# Side-chain swaps in an antibody Fv against a putative pterin-4-alpha-carbinolamine dehydratase

The target is a putative pterin-4-alpha-carbinolamine dehydratase.

Target sequence (residues unprefixed): MAQLLGDAEIEAQASKLSGWTRQGFKLETTRKFKDFVEAIAFVNKLVEPAESAGHHPDIEVSYNKVKITLTTHDAGGLTQKDFDLATEISQIN

Starting Fv (heavy chain H:, light chain L:, each numbered sequentially): VH: QVQLVQSGAEVKKPGSSVKVSCKASGYNFKYSVISWVRQAPGQGLEYLGYIYVFSGNTNYNEKFKGRVTITADKSTSTAYMELSSLRSEDTAVYYCARIYDDDESPTGIDVWGQGTMVTVSS VL: DVVMTQSPLSLPVTLGQPASISCRSSQSLLFSNGYNFLNWFQQRPGQSPRRLIYKASNRASGVPDRFSGSGSGTDFTLKISRVEAEDVGVYYCMQDFGSIATFGQGTKLEIK

Folding the sequences together gives this model.
């Protein structure tokens, strides 16, 4: 079972992630693109890291905006898997 | 095929340290979770801890009171376990084992290394 | 820590007969998603452990169908329907529900 992170550890790791916001038991970021085509192109770039990590974000596309939410559903909160994938996604343009 | 290959046997004096290596192949090590388990002669299995390779974050069995350090080198696909302040009671076979950790499949140890005998003797 | 208790610790069995090994945990291993975080490993003489059963009842790839796991919560059983000579070894249950996995004491299966 994936282990929930404590609040102190969440704050420490979250402080190192630019552009991500802790929303309770979730990590969120929103990216804005020129148009729908570019937004979908970015979403397609998320497939390989998510599949490789065995951990999948919630993805919401609203025209040219992509909201990415990470949480570990079976743990009911944030685990190391969430922060590892958030770090990887932050490097994707 | 997934393999974990460990370094060779070690003979150590009490009070010294040992560092055992575990080289992974056949899968993407970057996101791996590697655990370490030991077995004293004629005894059962005892869990030491694990590492998330990507971040380097670890979780240790408190029994070892900060004597164990688990690390990983992504560039060589190799995990390490270092046990310090060795005692005769630390004589054991040390195994690395992969924890398969996938949202769509149950998490668990699925692959073991061949084991590394560490003998602590005066 | 979650304490895992196996019985029996020594299990002499006649070839072709069934064998049964009990494993009990000090805490429930049943998670809210319906999985029991209980695993069985076999260690043949001179070898590394290998996974037999994961999540209480699922046979790992390559494990003969004479091996089966059952149970839920705190009580679990490994069964071998017909013991063969190659089944000699030590069998361990392991919980991976908690932050640190723990093993039962092991059950040594021998042919009598």

All structures and binding effects described here are computed, not measured.

## H:Tyr31Asp

H:Tyr31, in CDR-H1, rests against the target's helical Ser52 and Ala53. With aspartate in its place, the Fv is predicted to be a far weaker binder. No reliable pose emerges, but a short, charged side chain is presumably a poor cover for this patch. The starting design remains the running best.

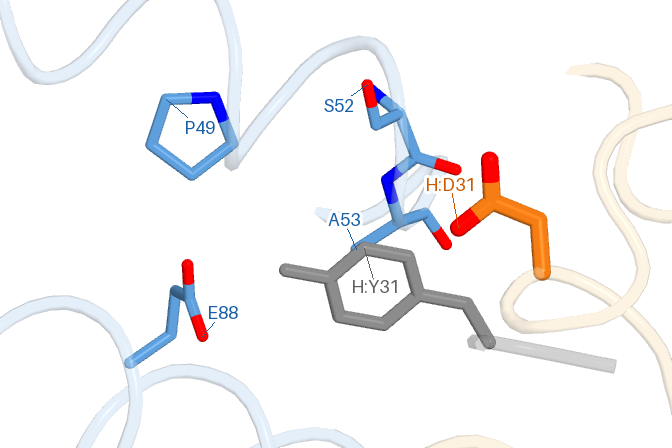
H:Tyr31Asp laid onto the earlier pose, with the old side chain gray, the new one orange, and target residues Pro49, Ser52, Ala53 and Glu88 blue. Only one of the repeated predictions is pictured each time, with dashes for its possible hydrogen bonds; some don't hold up in repeat predictions, and the text doesn't count them.

## H:Ser55Ala + L:Asn33Ser

H:Ser55 in CDR-H2 hydrogen-bonds to Gln80, while L:Asn33 in CDR-L1 only grazes Asp74. The complex bearing both swaps is predicted to be much looser, and neither is kept. Its geometry is uncertain. Loss of the H:Ser55 hydroxyl is a plausible cause, though the two effects cannot be separated.

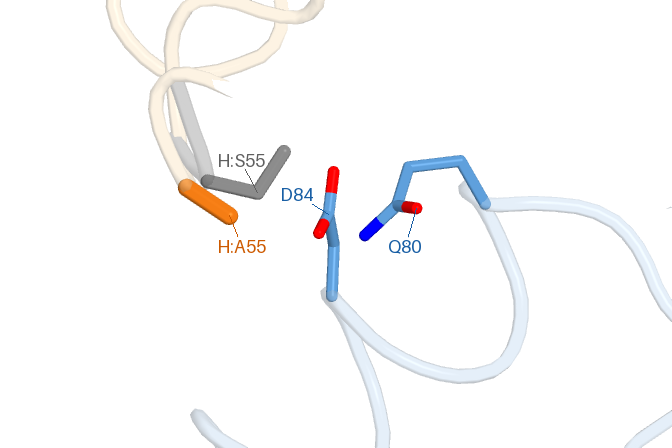
H:Ser55Ala beside target residues Gln80 and Asp84.

## H:Asn57Tyr

H:Asn57 in CDR-H2 lies against Gln80 and hydrogen-bonds to it. According to the model, tyrosine likely enhances binding, and this variant becomes the running best. The ring gives up the hydrogen bond but keeps the packing and extends it to Leu5 and Glu9. Elsewhere, H:Tyr31 bonds to Glu88, H:Ser55 bonds to Asp84, and H:Tyr52 meets Lys81. Broader surface coverage probably outweighs the lost bond.

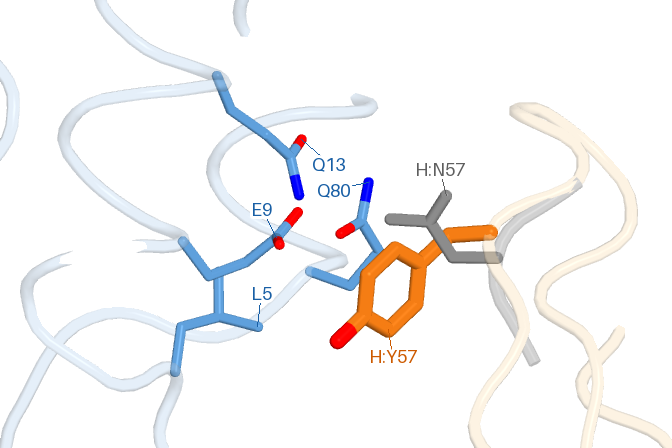
H:Asn57Tyr with target residues Leu5, Glu9, Gln13 and Gln80.

## H:Tyr52Leu

H:Tyr52 in CDR-H2 leans on Gln80 and Lys81. The leucine variant is expected to bind far less tightly than the running best and is set aside. It cannot be placed confidently on the target. A flat ring may cover these long side chains in a way that shorter, branched leucine cannot.

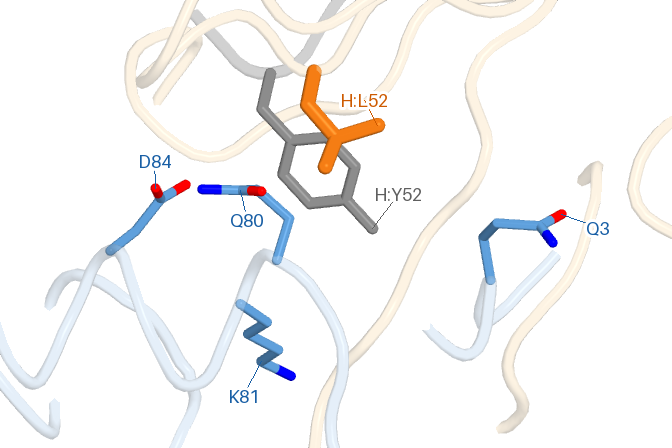
H:Tyr52Leu with target residues Gln3, Gln80, Lys81 and Asp84.

## H:Tyr31Phe

H:Tyr31 now covers Ser52 and Ala53 and hydrogen-bonds to Glu88. After removal of its hydroxyl, the modelled interface is plausibly more stable, and the swap is carried forward. Phenylalanine keeps the original packing and also lies against Asp84 and Glu88. H:Asn28 gains a bond to Ser52 and L:Phe31 reaches Met1, while H:Tyr52, L:Tyr35 and L:Asp96 lose some packing. The site seems to value the ring above the polar bond.

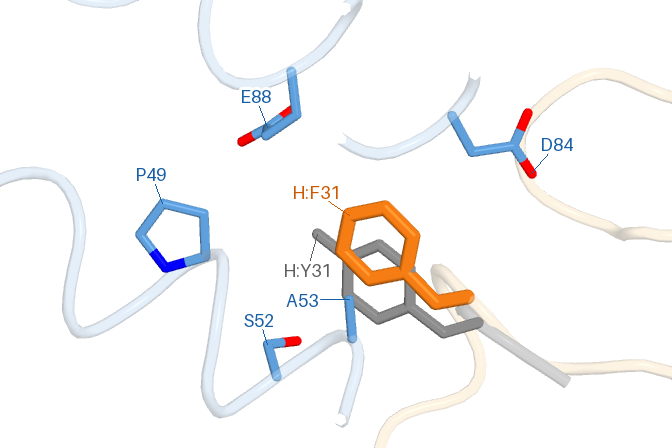
H:Tyr31Phe among target residues Pro49, Ser52, Ala53, Asp84 and Glu88.

## H:Phe31Tyr + H:Asp101Gly

H:Phe31 touches Ser52, Ala53, Asp84 and Glu88. H:Asp101 in CDR-H3 sits against Ala2 and Lys81, holding the lysine by a salt bridge and a backbone hydrogen bond. This variant is predicted to be a much weaker binder and is dropped.

Tyrosine recovers its bond to Glu88 but leaves Asp84, and glycine retains only the backbone bond. Nearby H:Asp103 gains contact with His56 but loses its own Lys81 salt bridge, its Gly54 bond and its His55 packing. Reversing the previous swap probably explains part of the decline, and the rest may reflect a more flexible loop that no longer pairs with the lysine's charge.

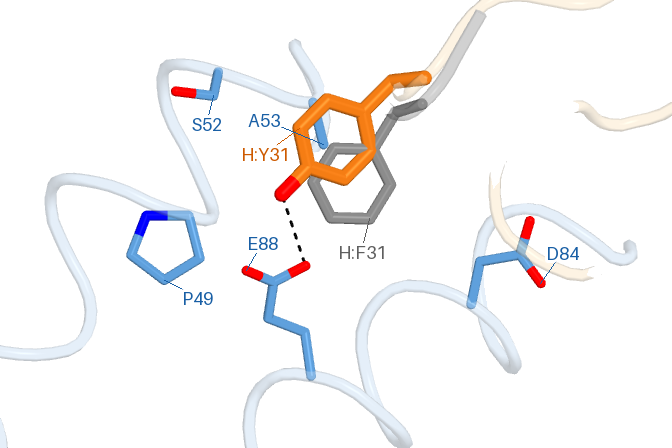
H:Phe31Tyr among target residues Pro49, Ser52, Ala53, Asp84 and Glu88.

## L:Asn33Tyr + L:Asp96Val

L:Asn33 brushes Asp74, and L:Asp96 in CDR-L3 makes only marginal contact with Met1. The computed complex with both swaps is far looser, so the running best stands. Tyrosine packs against His73 and Asp74, and valine against Met1. H:Ile99 also meets Met1, while L:Phe31 and L:Phe37 lose it. Disturbed packing around the target's N-terminus may be costly, but with several contacts gained, the size of the decline is unexplained.

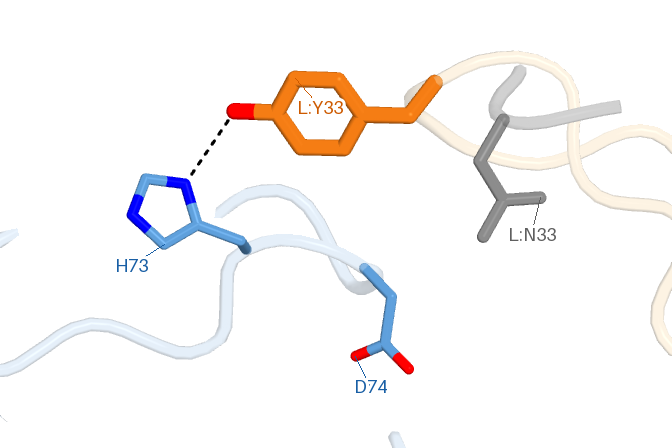
L:Asn33Tyr beside target residues His73 and Asp74.

## L:Phe37Tyr

L:Phe37 in CDR-L1 rests on Met1. The model suggests that adding a hydroxyl enhances binding, and the swap joins the running best. The tyrosine only skims Met1 and Asp74, so its contacts offer no clear reason for the gain.

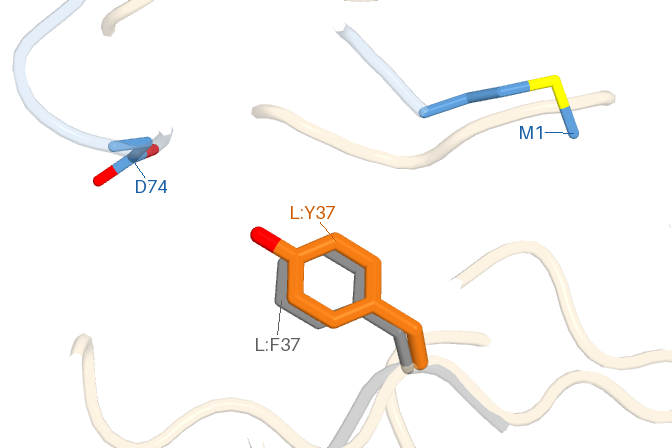
L:Phe37Tyr with target residues Met1 and Asp74.

## H:Asp102Ser

H:Asp102 in CDR-H3 lies against Gly54 in a target loop. The serine variant is predicted to bind about as tightly as the running best and is not adopted. Serine lightly touches Gly54 and Lys81, and H:Asp101 loses its backbone bond to Lys81. Unlike the flanking aspartates, H:Asp102 has no salt bridge to lose, which may explain the tolerance.

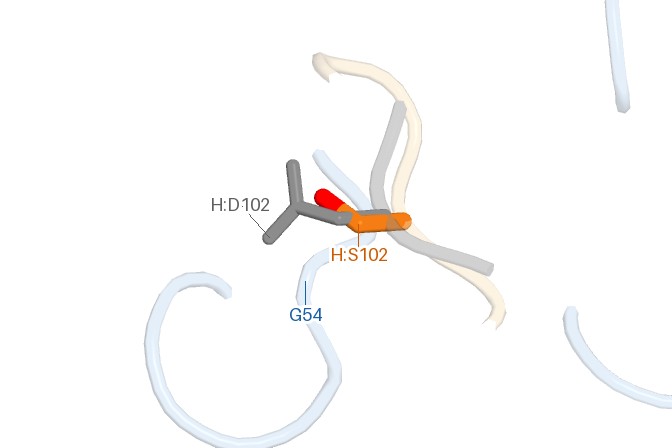
H:Asp102Ser beside target residue Gly54.

## L:Phe97Val + L:Ser99Asn

In CDR-L3, the backbone of L:Phe97 hydrogen-bonds to Gln3, and L:Ser99 packs against the same residue. After both swaps, the modelled interface is plausibly as stable as before, and the running best is unchanged. Valine grazes Met1 and Gln3, and asparagine grazes Gln3. L:Asp96 gains a bond to the Met1 backbone as L:Asn33 loses one to the Asp74 backbone, so gains and losses may roughly cancel.

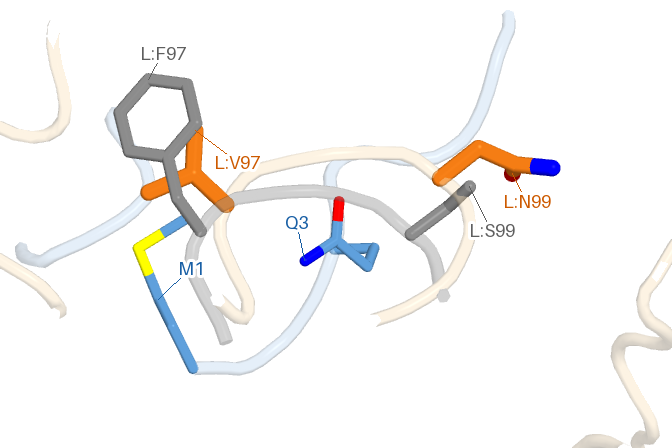
L:Phe97Val + L:Ser99Asn with target residues Met1 and Gln3.

## L:Ser99Asn

Here L:Ser99, which lies against Gln3, is swapped alone. The variant is predicted to be an about equally effective binder and is not kept. Asparagine scarcely reaches Gln3, suggesting that this packing contributes little.

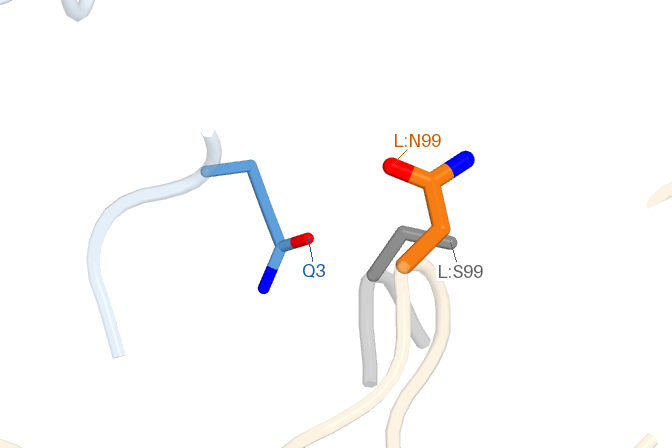
L:Ser99Asn beside target residue Gln3.

## H:Asp103Arg

H:Asp103 hydrogen-bonds to the backbones of Gly54 and His56, both packs against and bonds to His55, and forms a salt bridge with Lys81. The complex bearing arginine is expected to be far looser, and aspartate stays. No dependable pose is found. Arginine probably fits this compact polar network badly, being much longer and sharing the lysine's charge.

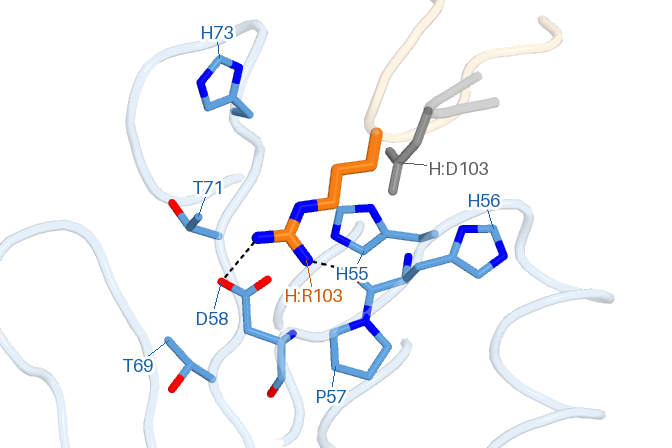
H:Asp103Arg with target residues His55, His56, Pro57, Asp58, Thr69, Thr71 and His73.

## H:Ser55Arg

H:Ser55 hydrogen-bonds to Gln80 and Asp84, a helical turn apart. By the model's account, arginine likely diminishes binding greatly, and it is rejected. The bound arrangement is unresolved. Together with the earlier alanine-containing variant, this suggests a need for a side chain that is both small and polar.

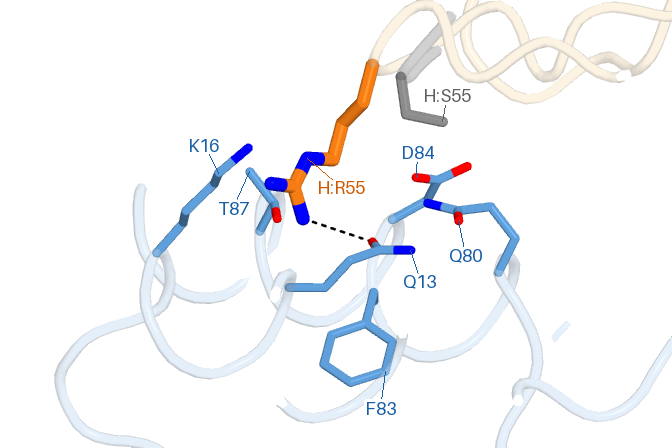
H:Ser55Arg with target residues Gln13, Lys16, Gln80, Phe83, Asp84 and Thr87.

## H:Phe54Leu

H:Phe54 in CDR-H2 spans Asp84, Thr87 and Glu88 on one helix face. The leucine variant is computed to bind less tightly than the running best and is discarded. Leucine keeps Asp84 and Glu88 but misses Thr87. Although H:Lys30 gains packing with Glu88, H:Phe31 leaves Asp84 and H:Asp101 loses its backbone bond to Lys81. Hydrophobicity alone apparently cannot replace the breadth of a ring.

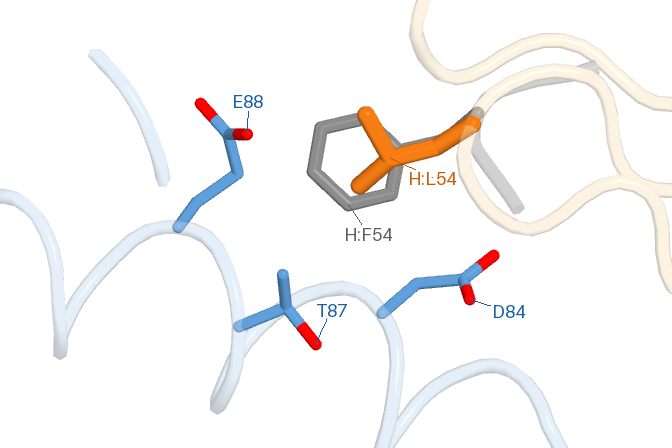
H:Phe54Leu against target residues Asp84, Thr87 and Glu88.

## H:Phe54Tyr + H:Glu104Arg

H:Phe54 covers Asp84, Thr87 and Glu88, while H:Glu104 in CDR-H3 just brushes His56. After these swaps, the predicted interface is plausibly more stable, and both enter the running best.

Tyrosine preserves the ring's packing and hydrogen-bonds to the side chain and backbone of Glu88. Arginine lies against His56 and forms a salt bridge with Glu51, whose charge the old glutamate shared. H:Tyr52 regains Lys81, while H:Phe31 leaves Asp84 and H:Asp101 loses its backbone bond. Both swaps look chemically suitable, and neither can be credited alone.

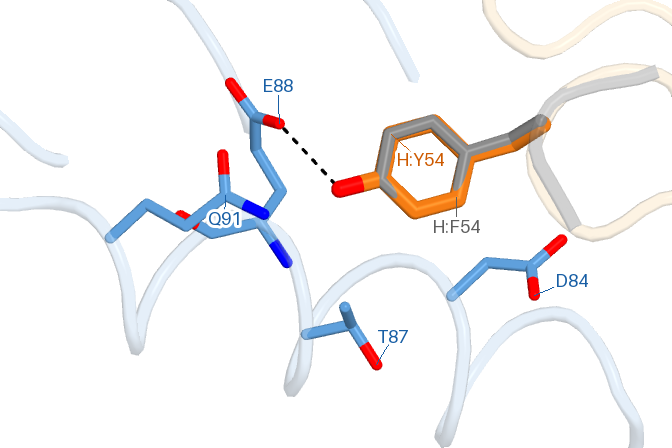
H:Phe54Tyr against target residues Asp84, Thr87, Glu88 and Gln91.

## H:Tyr57Asp

H:Tyr57 lies across Leu5, Glu9 and Gln80. The aspartate variant is a weaker binder in the prediction, so tyrosine is retained. Aspartate packs only against Gln80 and brings its negative charge close to Glu9, while H:Tyr52 loses Lys81. Reduced coverage and repulsion probably act together.

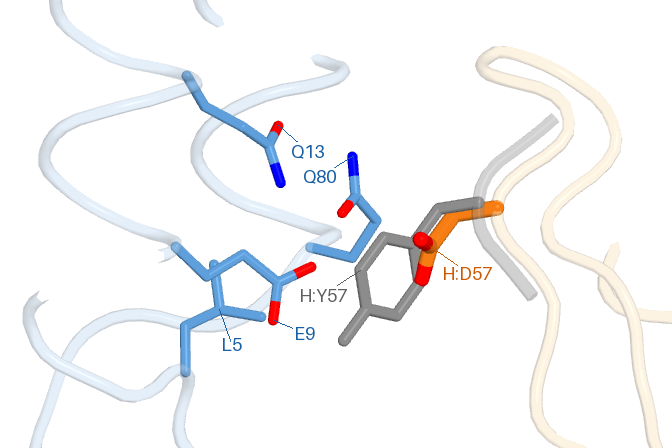
H:Tyr57Asp with target residues Leu5, Glu9, Gln13 and Gln80.

## H:Phe31Met + L:Tyr37Gly

In the running best, H:Phe31 contacts Ser52, Ala53 and Glu88, and L:Tyr37 now rests on Met1. The modelled complex bearing both swaps is much looser, and they are dropped. Methionine holds only Ala53, and glycine makes no lasting contact. CDR-L3 also loses backbone bonds to Met1 and Gln3, despite new packing by L:Asp96. Removal of either ring, or both, could be responsible.

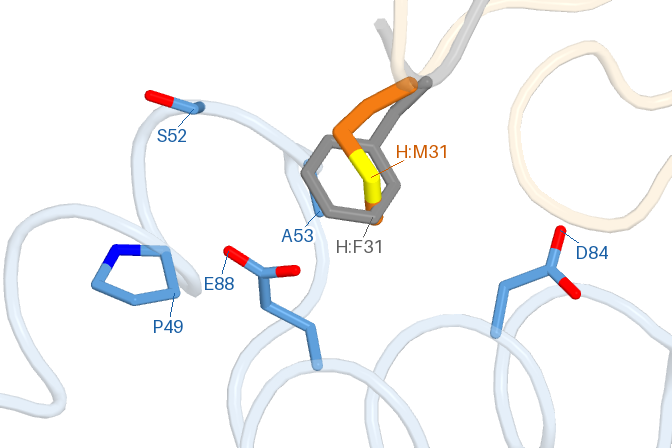
H:Phe31Met among target residues Pro49, Ser52, Ala53, Asp84 and Glu88.

## H:Tyr54Leu

H:Tyr54 spans Asp84, Thr87 and Glu88 and hydrogen-bonds to Glu88. The model indicates that leucine sharply diminishes binding, and tyrosine stays. Leucine still touches Asp84 and Glu88 but forfeits Thr87 and the hydrogen bonds, while H:Asn28 loses Ser52 and H:Tyr52 loses Lys81. The penalty exceeds that of H:Phe54Leu, which fits a useful role for the hydroxyl, although the backgrounds also differ at H:104.

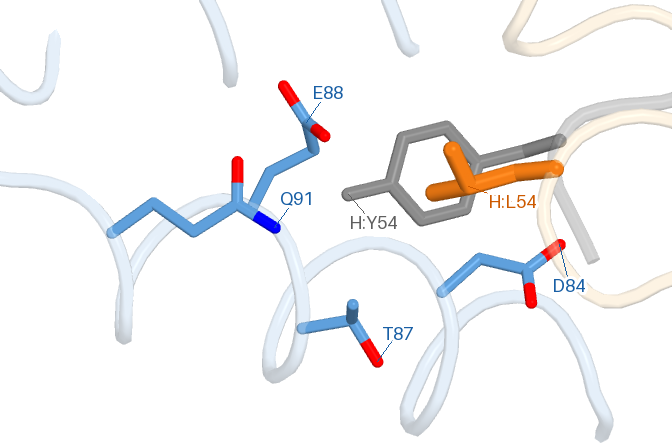
H:Tyr54Leu against target residues Asp84, Thr87, Glu88 and Gln91.

## H:Tyr31Phe + H:Phe54Tyr + H:Asn57Tyr + H:Glu104Arg + L:Phe37Tyr

The best design of the series combines these swaps. It is predicted to bind far better than the starting Fv, and its interface is modelled with confidence.

Final Fv: VH: QVQLVQSGAEVKKPGSSVKVSCKASGYNFKFSVISWVRQAPGQGLEYLGYIYVYSGYTNYNEKFKGRVTITADKSTSTAYMELSSLRSEDTAVYYCARIYDDDRSPTGIDVWGQGTMVTVSS VL: DVVMTQSPLSLPVTLGQPASISCRSSQSLLFSNGYNYLNWFQQRPGQSPRRLIYKASNRASGVPDRFSGSGSGTDFTLKISRVEAEDVGVYYCMQDFGSIATFGQGTKLEIK

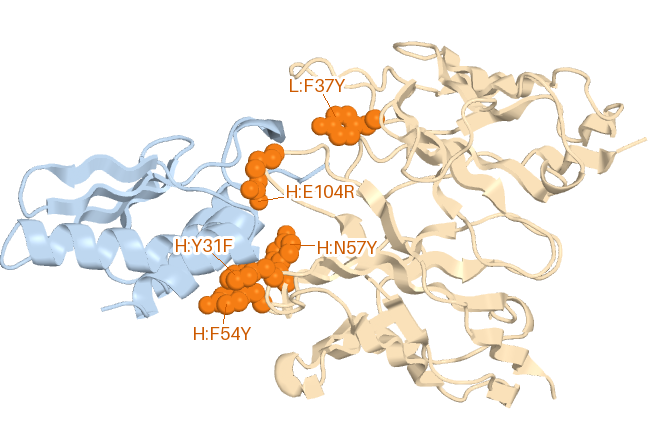
The whole final complex, with the target pale blue, the binder pale orange, and side chains that differ from the start as orange spheres.

## What the target wants from a binder

The predictions favor aromatic rings laid across the target's largely polar helices: phenylalanine at H:31 over Ser52 and Ala53, and tyrosines at H:52 over Gln80 and Lys81, at H:54 over Asp84, Thr87 and Glu88, and at H:57 over Leu5, Glu9 and Gln80. Among these rings, H:55 appears best served by a small hydrogen-bonding serine.

They also favor complementary charges. Aspartates at H:101 and H:103 pair with Lys81, H:Lys30 with Glu88, and H:Arg104 with Glu51, though only H:103 among these is tested alone. In the light chain, rings at L:31 and L:37 cover Met1, with tyrosine preferred at L:37. Positions H:102, L:97 and L:99 tolerate the swaps tried.

The predictions argue against leucine at H:52 or H:54, aspartate at H:31 or H:57, and arginine at H:55 or H:103. They likewise disfavor removing the H:31 and L:37 rings together, or combining L:Asn33Tyr with L:Asp96Val despite the new packing that pair brings.